The target is an Rrf2 family transcriptional regulator from Ignavibacteriales.

Target sequence: MTLSKTTEYALRVLTLMASDTEKMYTSAYLHSKLKIPKKYLQRLLTDLSKNGLISSIQGRNGGFIFAKKIEKIYISDIIEAVEGFKKEPSCFFGFEKCALENPCAMHEVWSKSQHDLIKVLSSTRLVDLINKNLTN

Starting minibinder sequence: DEEEELIRAYEEPMRLMDFAIRILERLARRGDPEAARMLRRLERHKREIERLFREAMRRAREQ

All structures and changes in binding described here are computational predictions, not experimental observations.

The first trial makes the binder replacements R15→K and R30→K, and predicted binding is essentially unchanged. Both lie in helix 1. K15 preserves the salt bridge to target E8, whereas K30 loses the one to target D128, which therefore seems dispensable here. The starting design remains the current lead.

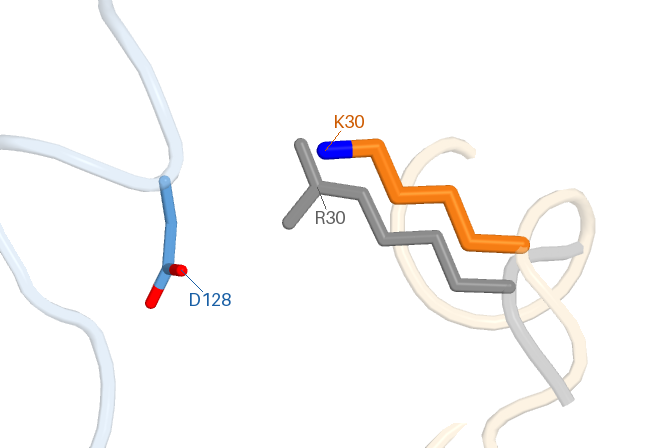
R30→K beside target D128, with the old side chain in gray, the new one in orange and target residues in blue. Here and below, any dashes link polar atoms that lie close in one sampled model; the description keeps to bonds found in a majority of the models.

The second trial, I23→V with R26→V in helix 1, scores about level with the current lead and is not kept. V23 still rests against target T124 and L129 but no longer reaches V120. V26 gives up the arginine's hydrogen bond to the backbone of target L129 and only grazes that residue. Shorter side chains appear to be tolerated at both positions.

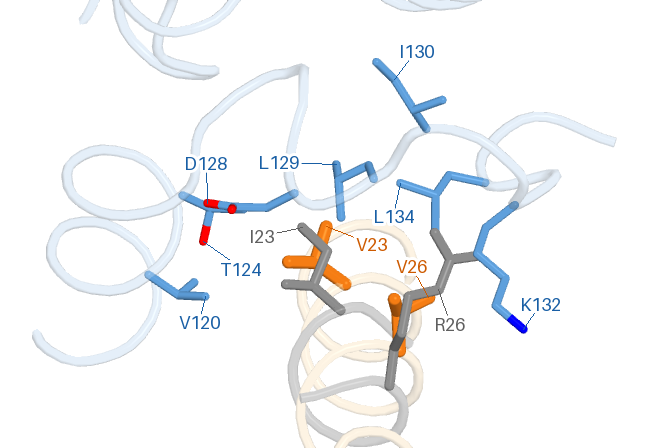
I23→V and R26→V among target residues including V120, T124 and L129.

With M17→I and L27→R in helix 1, the third trial is expected to give a stronger binder. I17 keeps the contact with target W110 and adds L117. Where L27 merely brushed target T124, R27 forms hydrogen bonds to S123 and T124, as suits a long donor side chain beside hydroxyl-bearing residues. Either replacement could supply the gain, and both enter the current lead.

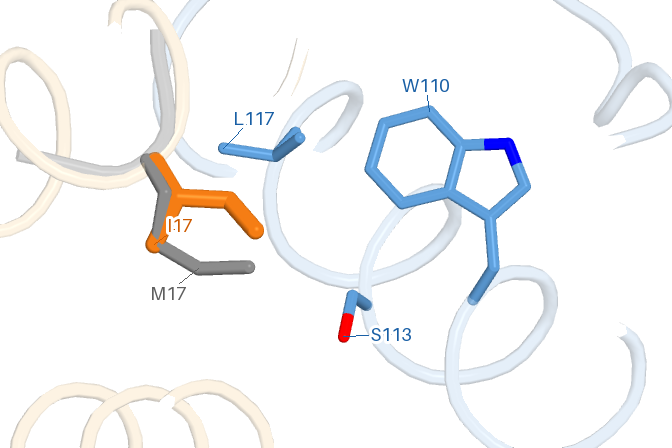
M17→I beside target W110, S113 and L117.

The fourth trial combines I23→L in helix 1 with E34→D and L42→K in helix 2, and is predicted to bind worse. L23 retains target V120 and T124 and adds L129, but the shorter D34 loses the salt bridge to target K119. K42 hydrogen-bonds to target S113, placing a charge where leucine had packed. The lost ion pair or the cost of partly burying lysine may explain the decline, and the set is discarded.

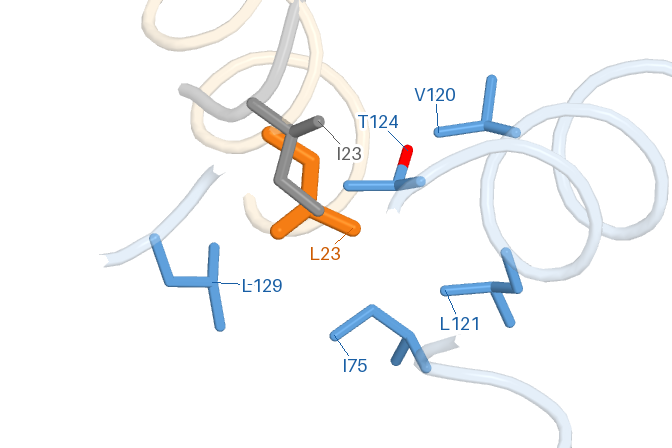
I23→L among target residues including V120, T124 and L129.

In the fifth trial, E12→K and I23→L in helix 1 accompany H45→Q in helix 2, and the combination is computed to be favorable. K12 still lies against target T2, and L23 against target V120 and T124. Q45 keeps the histidine's contacts with target V109 and K112 while adding hydrogen bonds to S113 and D116. Its flexible amide, both donor and acceptor, is a plausible though unproven source of the gain. All three replacements pass into the current lead.

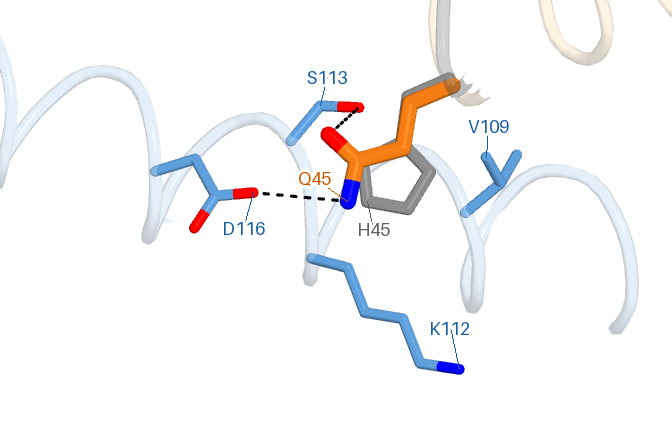
H45→Q with target V109, K112, S113 and D116.

The sixth trial introduces E5→H and L24→S in helix 1, with no appreciable change in predicted binding. H5 stays against target F95 and adds a hydrogen bond to the backbone of F93, while the small, polar S24 largely withdraws from target V120. These effects may cancel, or both may be minor. Neither replacement is retained.

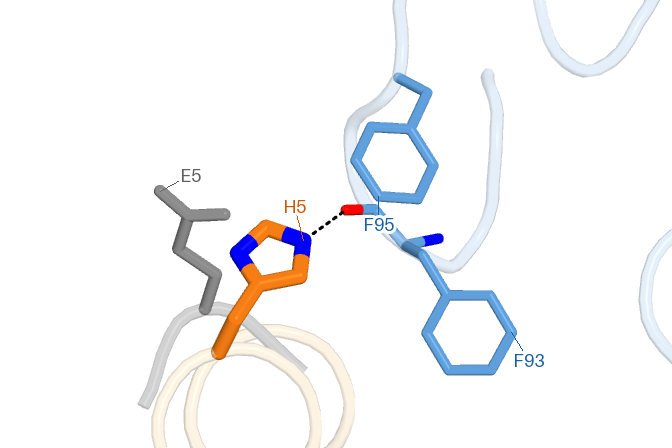
E5→H beside target F93 and F95.

A56→T and R59→N, near the end of helix 2, are computed to be neutral in the seventh trial. The binder loses its contact with target L100 at position 56 and its salt bridge to target E101 at position 59, suggesting that this end of the helix contributes little. The current lead stands.

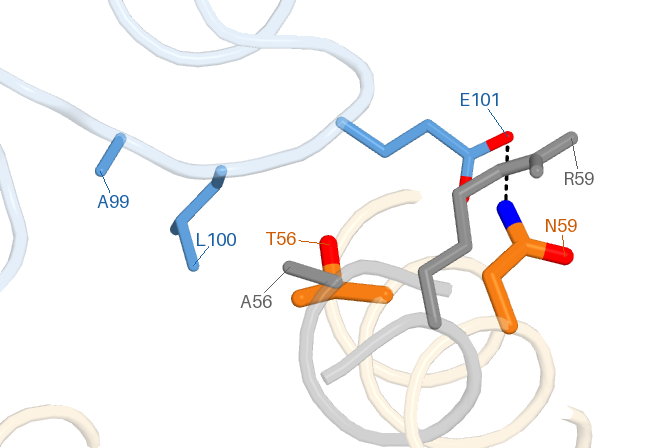
R59→N and A56→T near target A99, L100 and E101.

The eighth trial pairs A20→F in helix 1 with L52→Y in helix 2, and scores far below the current lead. F20 reaches target L117 and L121 as well as the alanine's partner V120, but its binder neighbors L16, I17 and F19 lose target M1, L117 and L3, respectively. Y52 keeps target M106 and loses A105. A bulky ring may disturb the fit around position 20, or tyrosine may suit the nonpolar patch poorly. Both replacements are dropped.

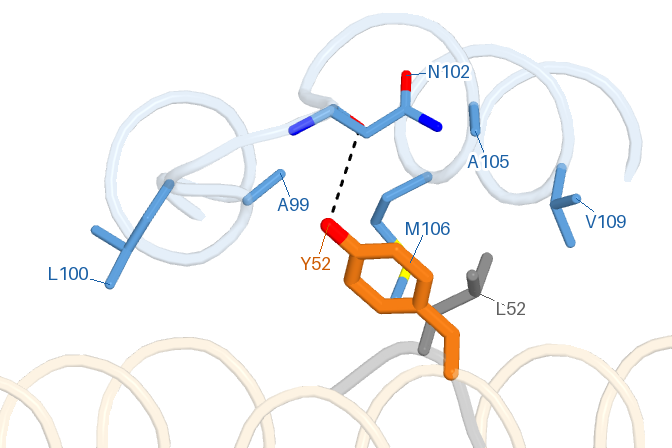
L52→Y among target residues including A105, M106 and V109.

The ninth trial makes L23→Y and R27→L in helix 1 and E34→Q in helix 2, and the design is much less likely to bind, by the model. None of the new side chains holds a stable contact. Position 23 leaves target V120 and T124, position 27 loses its hydrogen bonds to target S123 and T124, and neutral Q34 cannot form the salt bridge to target K119. The individual costs cannot be separated, and the current lead is kept.

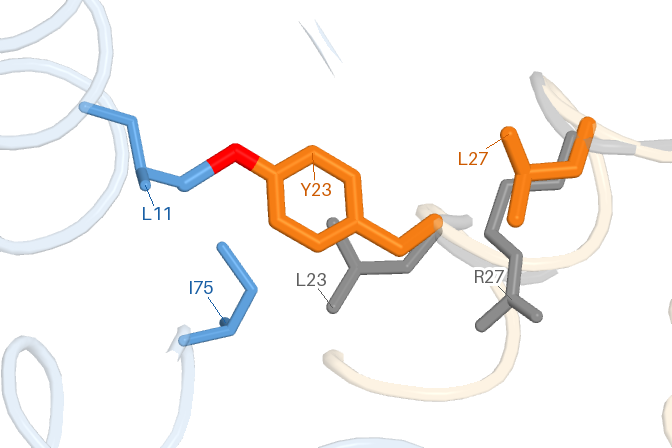
L23→Y and R27→L with target L11 and I75, the old binder superimposed on the new pose.

Under E5→H, A20→G and R26→I, all in helix 1, the tenth trial is predicted to bind about as well as the current lead. Contacts with target F95, V120 and L129, respectively, become marginal, while binder F19 gains target I75 and binder L23 gains target L129. This repacking may compensate, but the replacements are not adopted.

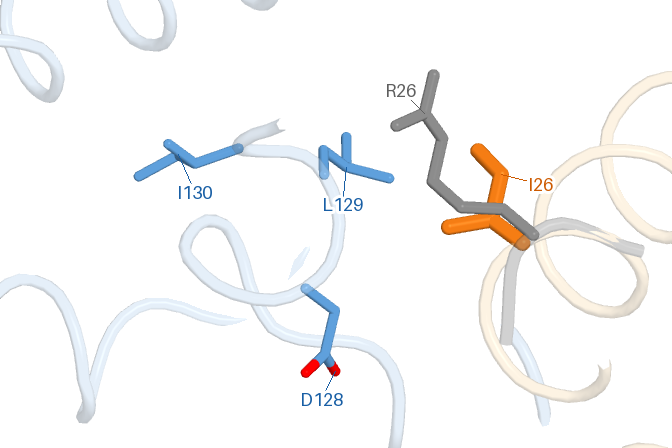
R26→I beside target D128, L129 and I130.

The eleventh trial, E5→T, P13→Y and R27→S in helix 1, is expected to yield a far weaker binder. The compact proline lay against target F92 and W110, whereas tyrosine contacts F93, W110 and L117 and hydrogen-bonds to S113 and the Q114 backbone. The binder shifts, and its I17 leaves target W110. T5 loses target F95, and S27 loses the hydrogen bonds to target S123 and T124. The tyrosine's new contacts apparently cannot repay the wider disruption, and the set is rejected.

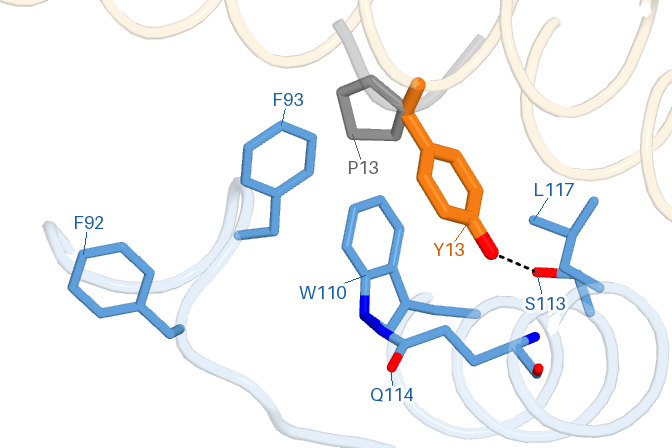
P13→Y among target F92, F93, W110, S113, Q114 and L117.

In the twelfth trial, L6→M and P13→A in helix 1 and Q45→L in helix 2 leave predicted binding about the same. M6 settles against target G94, F95 and C98, where leucine made little contact, and A13 keeps target W110 but not F92. L45 retains only target K112, losing the hydrogen bonds to S113 and D116. The packing at position 6 may offset these losses. Nothing is carried forward.

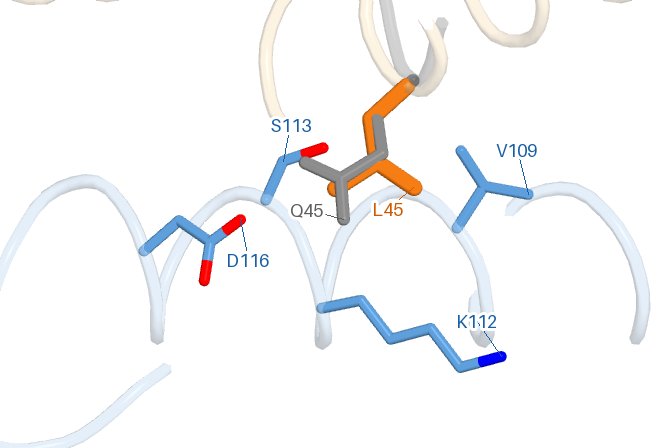
Q45→L with target V109, K112, S113 and D116.

The thirteenth trial places L42→R and I49→L in helix 2 and is computed to be strongly unfavorable. Unlike the lightly engaged leucine, R42 presses against target S113 and L117 and hydrogen-bonds to S113. L49 keeps target V109 but exchanges M106 for F92 and W110, while binder I17, A20 and Q45 each lose packing. As with lysine earlier, a long cation at position 42 may cost more than its hydrogen bonds return, although the altered branching at 49 could also matter. The pair is set aside.

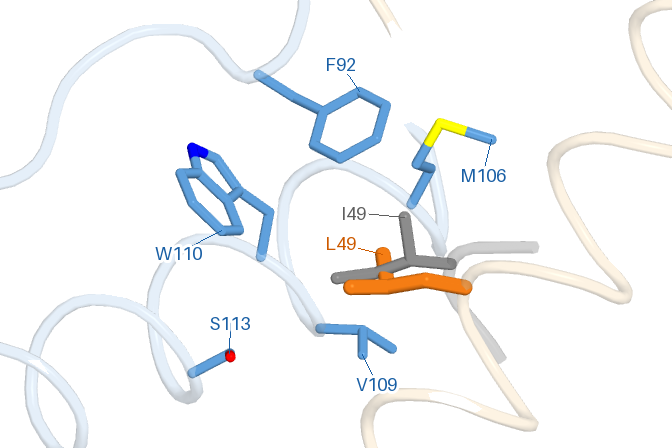
I49→L among target F92, M106, V109, W110 and S113.

I17→M in helix 1 and A56→V in helix 2 make up the fourteenth trial, which scores on a par with the current lead and does not displace it. The restored methionine touches target W110 and L117, as isoleucine did, and adds S113. V56 stays on target L100. This tolerance hints that R27 mattered more in the third trial, although the surrounding sequence now differs.

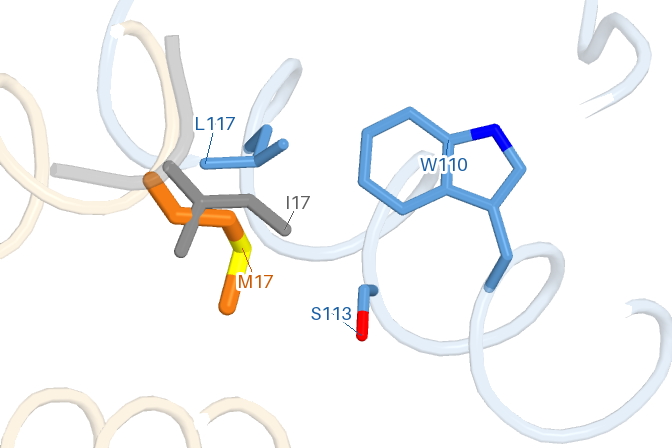
I17→M beside target W110, S113 and L117.

The fifteenth trial joins L24→S in helix 1 to Q45→L and L52→K in helix 2, and is predicted to bind worse. S24 again recedes from target V120, and L45 again lacks the glutamine's hydrogen bonds. K52 keeps target A105 and M106 and adds V109, while binder I49 loses M106. Because the first two replacements appeared in neutral trials, suspicion falls on a charge against this nonpolar patch, though the losses may simply accumulate. None is kept.

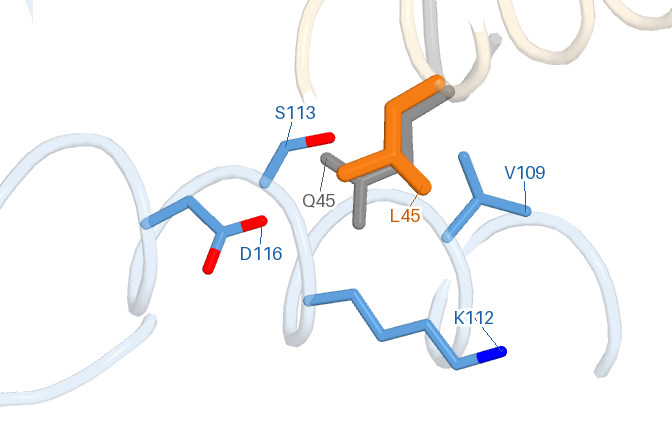
Q45→L near target V109, K112, S113 and D116.

With L16→I and F19→L in helix 1 and L42→A in helix 2, the sixteenth trial scores below the current lead and is not adopted. I16 keeps target M1 but trades L117 for L3 and L121. L19 only skims target L3, L11 and L121, which the phenyl ring had covered. A42 has no lasting contact, and binder Q45 loses its hydrogen bond to target S113. Reduced hydrophobic volume is a reasonable explanation.

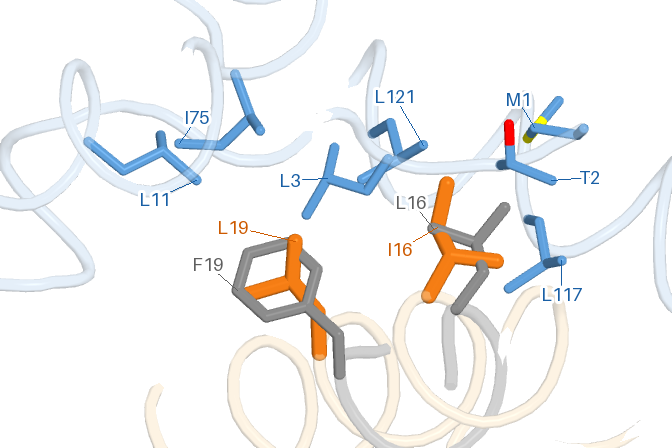
L16→I and F19→L among target residues including M1, L3, L11, L117 and L121.

The best design overall is that of the fifth trial, which carries E12→K, M17→I, I23→L, L27→R and H45→Q. It is predicted to bind better than the start, with a confidently modelled interface.

Final sequence: DEEEELIRAYEKPMRLIDFAIRLLERRARRGDPEAARMLRRLERQKREIERLFREAMRRAREQ

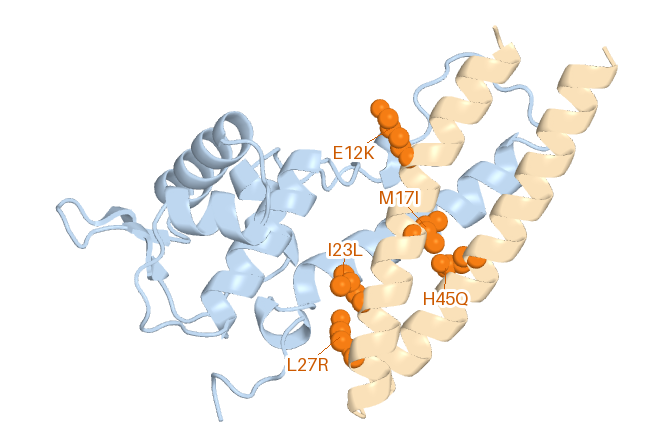
The whole final complex, with the target in pale blue, the binder in pale orange and side chains that differ from the start as orange spheres.

The predictions favor a closely fitted nonpolar core, although every positional preference is inferred from grouped replacements. In helix 1, binder L16, F19 and isoleucine or methionine at 17 cover target M1, L3, L11, W110, L117 and L121, alongside small residues at 13 and 20 and an aliphatic one at 23. In helix 2, binder I49 and L52 cover target A105, M106 and V109. Around this core, the model favors polar side chains with enough reach: R27 for target S123 and T124, E34 for target K119 and, less strictly, Q45 for target S113 and D116. Binder positions 26, 30, 56 and 59 appear permissive. The predictions argue against aromatic rings at 13, 20 and 23, lysine or tyrosine at 52, positive charge at 42, and smaller side chains at 19 or 27.